# A helical minibinder on the sheet of an AtuA-like domain

The starting design is a 70-residue minibinder whose two helices lie against a bacterial AtuA-like ferredoxin-fold domain-containing protein. Helix 2 runs over the target's strands and makes most of the contacts, while helix 1 meets a neighbouring loop. Nothing here is measured: both structures and outcomes are computed predictions.

Target sequence: MKIKLGSIASSRSGDKGKNTNVGVIFNSQEAYDWSKKYLSSLMVKEYFSDFVKGDVLRYELDNLLSLNFILEDSLGGGGSDSLLNDAQGKTYGQAILLMEIDFPNKLKEYINE

Starting binder: QRRELEERIRRLREEIEELERIILEKRREREERGDEGDDELQAEIDELLDRFFDPVSDLNMAEIRLRAQQ

Here is the predicted structure of the unmutated complex.
Amino acid sequence: MKIKLGSIASSRSGDKGKNTNVGVIFNSQEAYDWSKKYLSSLMVKEYFSDFVKGDVLRYELDNLLSLNFILEDSLGGGGSDSLLNDAQGKTYGQAILLMEIDFPNKLKEYINE
Amino acid sequence: QRRELEERIRRLREEIEELERIILEKRREREERGDEGDDELQAEIDELLDRFFDPVSDLNMAEIRLRAQQ
């Protein structure tokens, strides 16, 4: 079923030099386990393709049911990045929660929207 | 160069593990209280999470660099 990432997670983000640091914190073990298999660096790169000039790097944090994404070369990205024009890294954290994902019906009890 | 990178990774992991322990303890304390007094504790947890992802980002990058040297 198609849902927004924010229905199964929250996020925190901020600047780190030219890069943006986005933490995605899942509300359940089941959503986190799903995310490790299906929420890839490629999906995040494609979602932000107009704004992120470099790579997207993913790191898993099992103890906090979280993924870390580094969005390389994502700040000050030129005149065409209207959603993230002010180069504030916190905007990426809000935007990633709006990403549409295909979440399995069998896990629907873990959806909070 | 490789040895310095390995030591940086070790220090970052230690910092991350300490922050994880603190965050988890604060979350457990919040769960045990279960009332409106939790707003201050949640604000502390949120601040710790903001601090947490900074060294995690450094570790993410450092481990990629280490693998690239193999």

Each round makes one or two swaps in the template, meaning the best design so far, and is judged against it.

## The loop and the charged patch

Round 1, E20→D/D58→E, ranks far worse. In the template, binder E20 hydrogen-bonds to target N63 and rests against N63 and L64, while binder D58 forms a salt bridge with target K16. Both swaps keep the charge but alter the reach by one methylene, which may spoil the geometry. The variant cannot be placed reliably, and neither swap can be singled out.

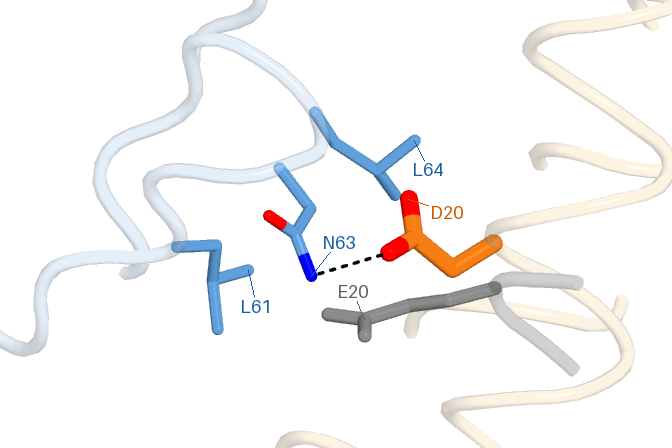
E20→D near target L61, N63 and L64, with the old side chain gray, the new one orange and target residues blue. The close-ups each come from a single predicted structure, whose polar contacts are dashed; the description keeps to bonds found in a majority of the models.

In round 2, L24→W/S57→L also ranks far worse. Binder L24 normally leans on target L64, and binder S57 fits among target K16, N21 and I70. Both replacements are bulkier, so crowding is plausible, though there is no trustworthy complex in which to check it.

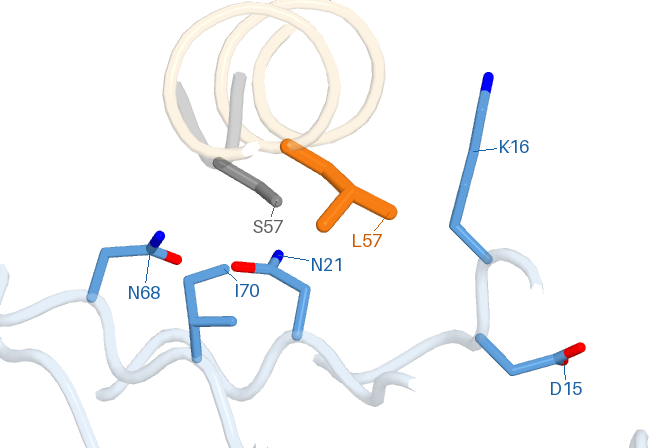
S57→L beside target D15, K16, N21, N68 and I70.

L24→N/D50→E ranks worse in round 3. It puts a polar amide where binder L24 meets the hydrophobic target L64, and lengthens an acid that pairs with target R12. Either could be costly, but the variant's position on the target is uncertain. The starting design remains the template.

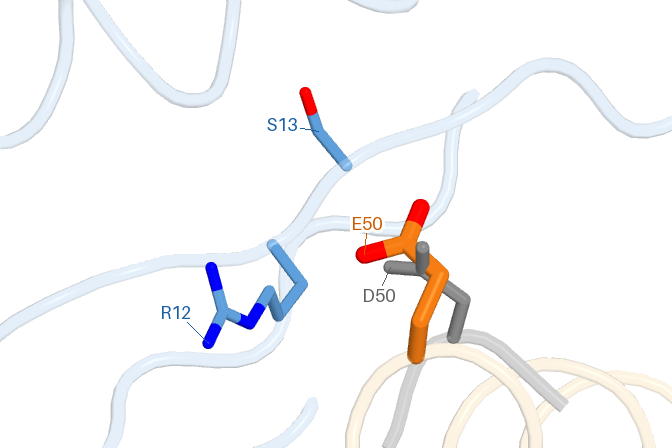
D50→E with target R12 and S13.

## Helix 2 across the strands

Round 4 makes the single swap S57→G and ranks better. Where serine presses against target K16, N21 and I70, glycine only grazes them and N68. Nearby, binder D54 gains a backbone hydrogen bond with target K16, although binder F53 loses contact with target N68. Removing the side chain probably lets the helix settle more comfortably, enough to offset glycine's poor helix propensity. G57 joins the template.

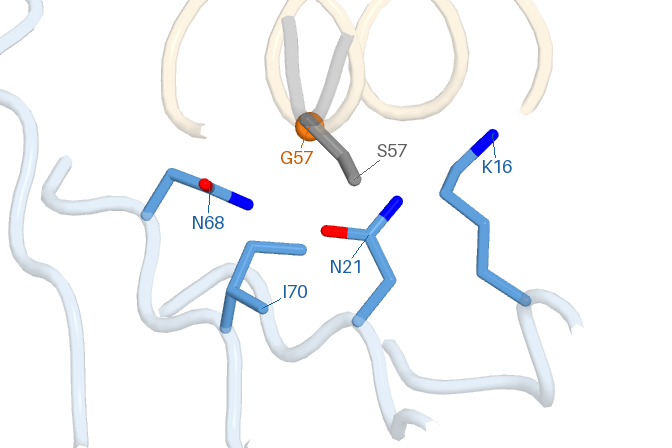
S57→G facing target K16, N21, N68 and I70.

With L49→V/F53→M, round 5 ranks far worse. Binder F53 is central in the template, touching target R12, G23, I25, L61 and S66, and binder L49 lies against target R12. A glycine in a strand, such as target G23, leaves room that a flat ring can fill. Flexible methionine may fill it poorly, and valine has less reach than leucine, but no dependable placement emerges to separate these ideas.

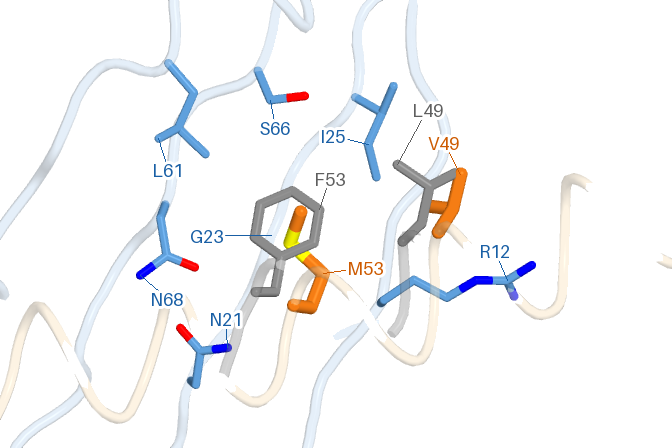
F53→M and L49→V among target R12, N21, G23, I25, L61, S66 and N68.

Round 6 tries M61→Y/E63→F, which ranks far worse too. Binder M61 sits on target K16 and I70, whereas binder E63 just brushes target Y59. Two aromatic rings might be more than this end of the interface can accommodate, though their contacts cannot be predicted with confidence.

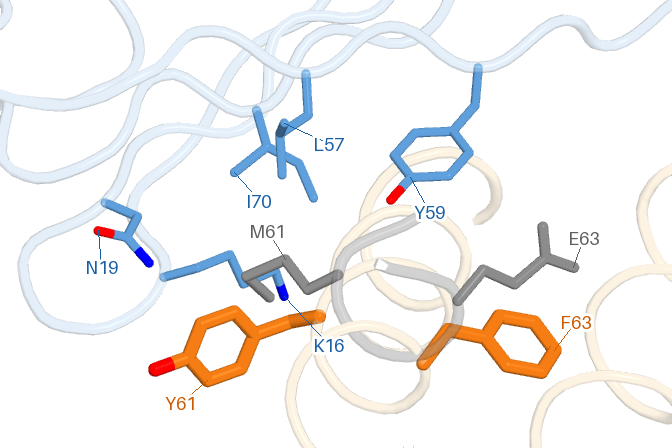
M61→Y and E63→F near target K16, N19, L57, Y59 and I70.

M61→L alone ranks about the same in round 7. Leucine keeps methionine's contacts with target K16 and I70 and adds N19. An aliphatic side chain of similar size seems to be tolerated, but the extra contact brings no clear advantage, so the template keeps M61.

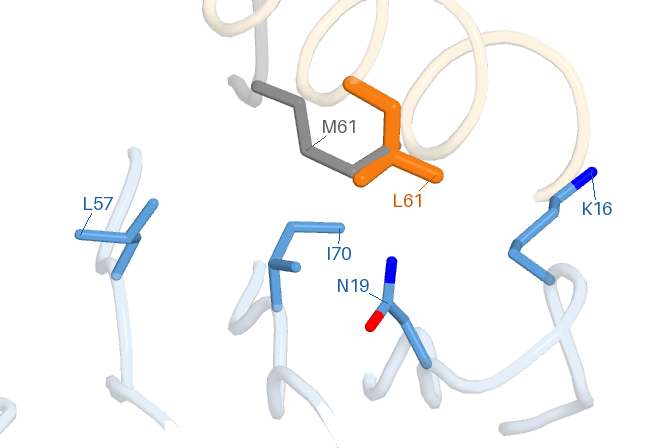
M61→L with target K16, N19, L57 and I70.

## Polar and hydrophobic contacts on both helices

Round 8, E20→I/V56→R, ranks worse. Isoleucine still touches target N63 but loses the hydrogen bond and the contact with target L64. Binder V56 lies on target L61 and N68, whereas arginine finds no lasting partner. The binder shifts: its L49 and F53 now meet target L64, and its R27 bonds to the backbone of target F26. Meanwhile, binder F53 loses its backbone hydrogen bond with target N21, and binder D54 loses both links to target K16. A long, charged side chain in valine's place could drive this shift, although the other swap may contribute.

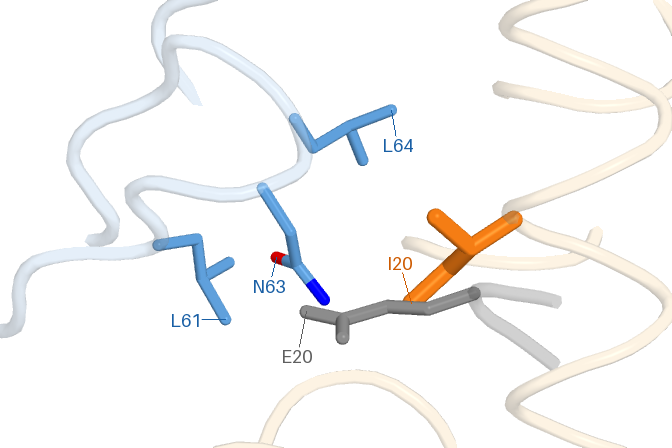
E20→I beside target L61, N63 and L64.

D54→S/M61→L ranks worse in round 9. Serine still hydrogen-bonds to target K16, but the aspartate's salt bridge and backbone hydrogen bond are gone. The new leucine touches only target I70, and binder L49 picks up target I25. Since M61→L alone makes little difference on this template, losing the acid is the likely cause.

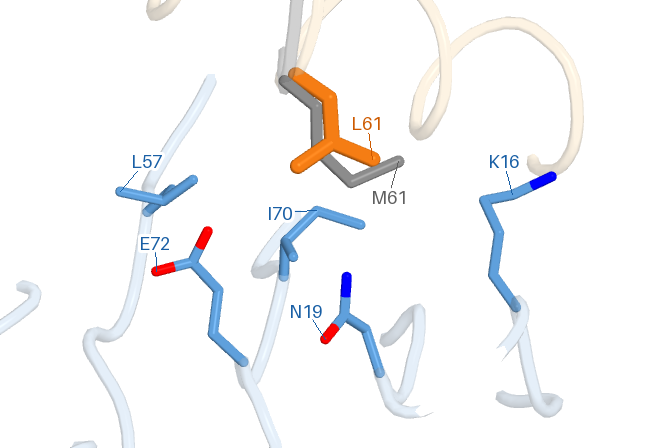
M61→L among target K16, N19, L57, I70 and E72.

For round 10 the swaps are R27→P/L59→K, and the design ranks far worse. Binder R27 only skims target I25 and L64, and binder L59 has no consistent partner, so lost contacts explain little. Proline lacks the backbone NH that a helix needs and may distort helix 1. That remains a guess, as the lysine arrives with it and the variant has no reliable docking position.

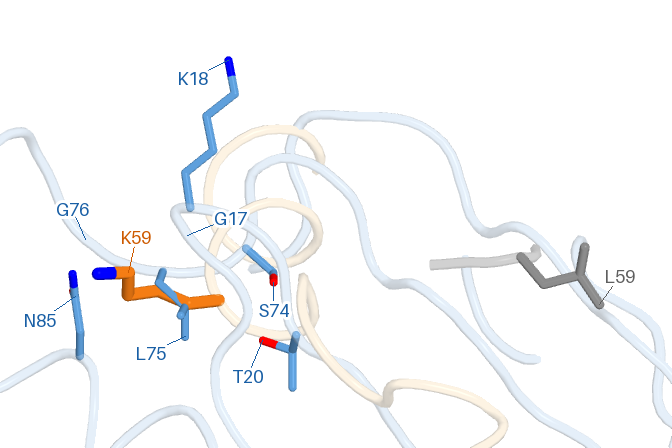
L59→K, with the variant laid onto the earlier design's pose, near target G17, K18, T20, S74, L75, G76 and N85.

Round 11 brings L49→I/D54→Y and ranks worse. Binder position 49 trades contact with target R12 for I25. Tyrosine preserves the backbone hydrogen bond with target K16 but cannot form the salt bridge. As in round 9, the result suggests that this lysine favors a negative charge at binder position 54.

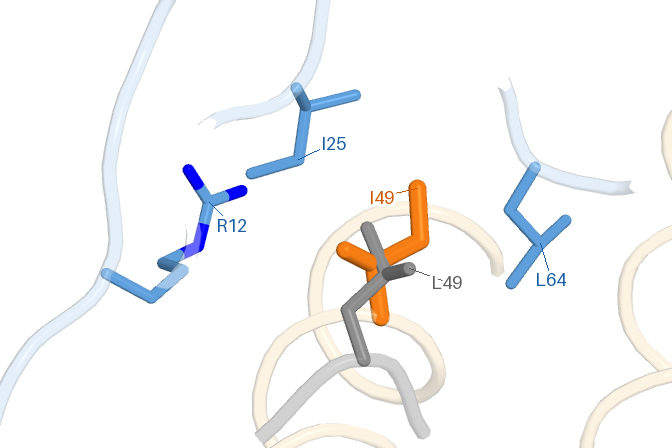
L49→I with target R12, I25 and L64.

## The surface around target I70

E7→A/N60→Q ranks better in round 12. Binder position 7 makes no sustained target contact before or after. Glutamine keeps asparagine's packing against target Y59 and I70 and its hydrogen bond to N68. It also bonds to the backbone of target L57, recovering a link seen in the starting design, while binder L49 gains target I25. The longer amide may fit better, or alanine may steady helix 1. Both swaps are carried forward.

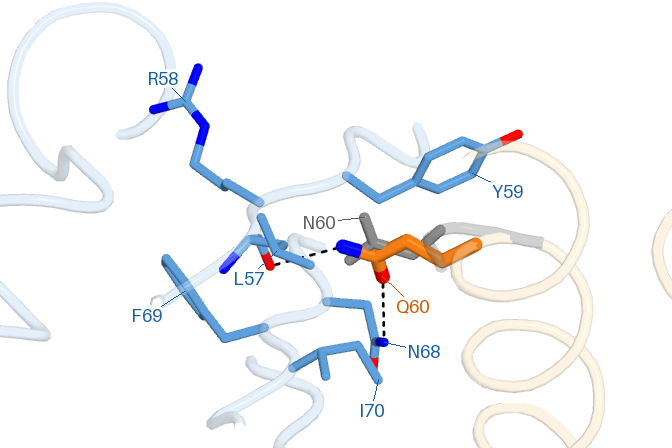
N60→Q against target L57, R58, Y59, N68, F69 and I70.

In round 13, I16→V/M61→L ranks better again. Neither residue at binder position 16 engages the target steadily. Binder M61 touches only target I70 in this template, while leucine spans K16, N19 and I70. Binder L24, D50 and D58 add packing with target N63, R12 and K16, respectively. In exchange, binder F53 loses target S66, binder V56 loses target L61, and binder Q60 gives up its bond to target L57, which therefore looks dispensable. Given the unchanged ranking in round 7, the gain may depend on the valine or on the altered template. Both swaps stay.

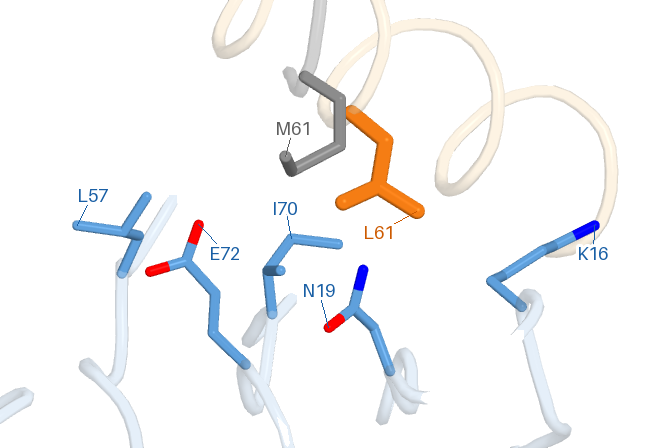
M61→L facing target K16, N19, L57, I70 and E72.

## From the rim to the middle of the interface

Round 14, E32→A, leaves the ranking about level. Neither side chain at this helix 1 position has a regular target partner, which is consistent with the lack of effect. The template keeps E32.

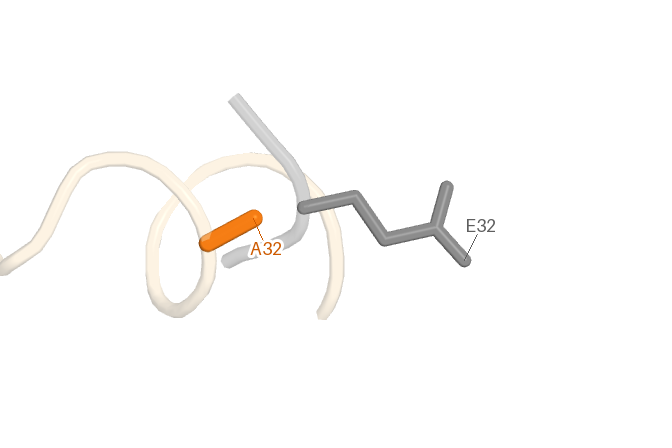
E32→A, with no target residue close enough to draw.

L5→V/R27→Y ranks about the same in round 15. Binder position 5 stays out of the interface. Tyrosine rests on target L64, replacing arginine's glancing contacts with I25, N63 and L64. A ring against leucine is reasonable chemistry, yet the pair brings no clear benefit and is not kept. Arginine itself appears unnecessary here, which fits the proline explanation for round 10.

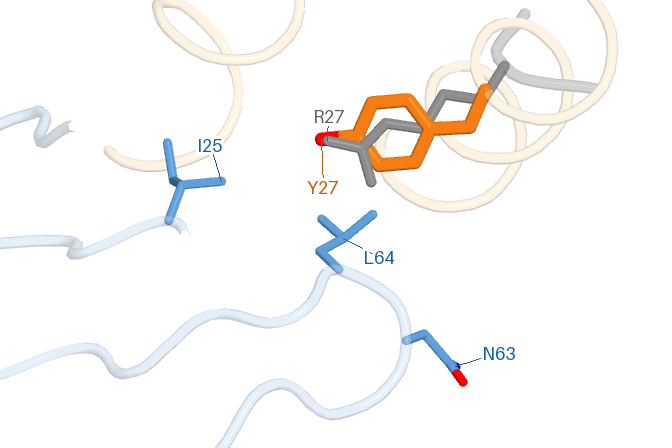
R27→Y near target I25, N63 and L64.

With E47→D/P55→A, round 16 ranks better. Neither helix 2 position holds a target contact before or after, so the effect looks indirect. Binder D46 gains a backbone hydrogen bond with target R12, binder L49 packs against that arginine, and binder F53 regains target S66 while losing R12 and N68. Binder L24 also lets go of target N63. Replacing a mid-helix proline plausibly regularizes the main contact helix, although its effect cannot be separated from that of E47→D. Both enter the template.

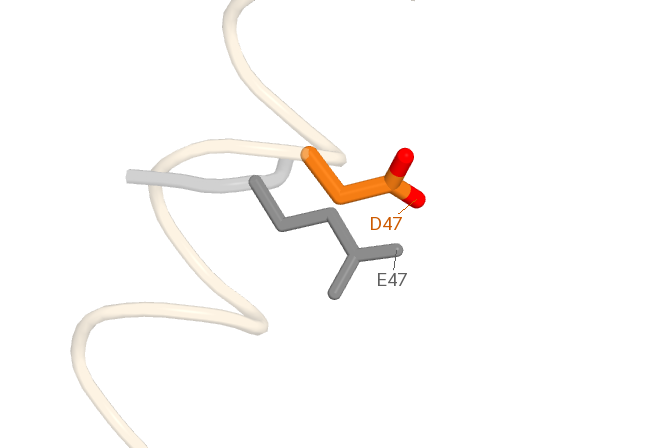
E47→D, with no target residue near enough to show.

Round 17, G57→K, ranks worse. Unlike glycine, lysine packs against target D15, K16 and N21 and hydrogen-bonds to the D15 backbone. However, binder D54 loses its salt bridge and backbone hydrogen bond with target K16, binder L49 loses target I25, and binder R8 comes close to the like-charged target K16. The new contacts apparently displace more useful ones, so G57 stays.

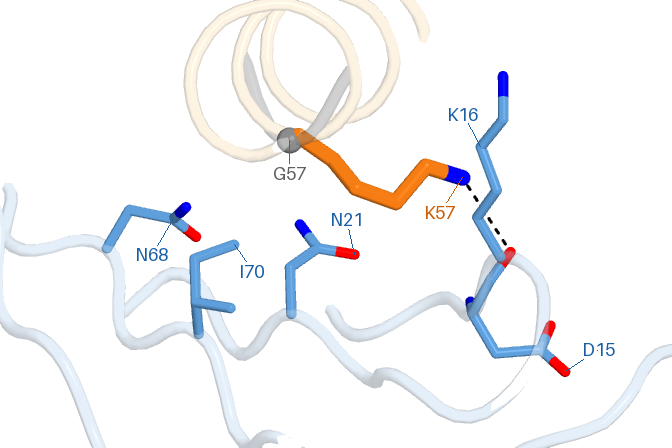
G57→K among target D15, K16, N21, N68 and I70.

## The interface as a whole

The best design is the one from round 16, which ranks far better than the start and has a confidently predicted interface. It carries E7→A/I16→V/E47→D/P55→A/S57→G/N60→Q/M61→L.

Final binder: QRRELEARIRRLREEVEELERIILEKRREREERGDEGDDELQAEIDDLLDRFFDAVGDLQLAEIRLRAQQ

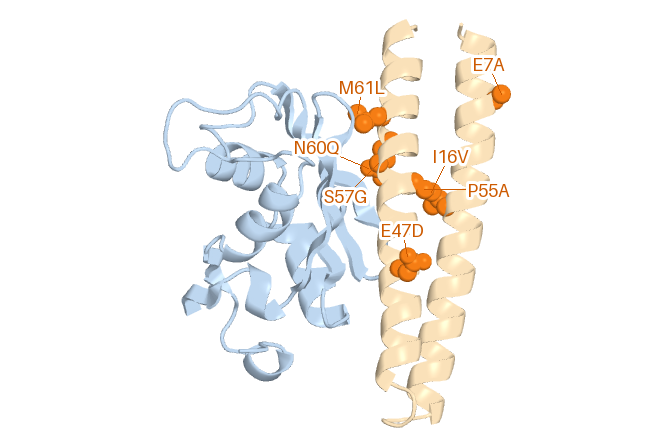
The final complex, with the target pale blue, the binder pale orange and side chains that differ from the start as orange spheres.

The predictions favor a hydrophobic center, with binder F53 over target G23, I25, L61 and S66, flanked by binder L49, F52 and V56. At the loop, binder I23 and L24 cover target L64 while binder E20 hydrogen-bonds to target N63. Acids meet the positive charges, with binder D46 and D50 on target R12, and binder D54 and D58 on target K16. These preferences rest on modelled contacts and paired swaps, and among the acids the case for D54 is clearest.

Further along helix 2, the favored residues are glycine at 57, the only gain isolated by a single swap, a hydrogen-bonding amide at 60 for target N68, and a medium aliphatic side chain at 61 for target I70. Binder I64 extends that patch over target L57 and I70.

The predictions argue against bulk at binder position 57 and against removing the charge at 54. More tentatively, they disfavor replacing F53, a long charged residue at 56, paired aromatics at 61 and 63, and proline within either helix. On this surface, an added contact is not expected to help binding if it pushes aside the existing charge pairs.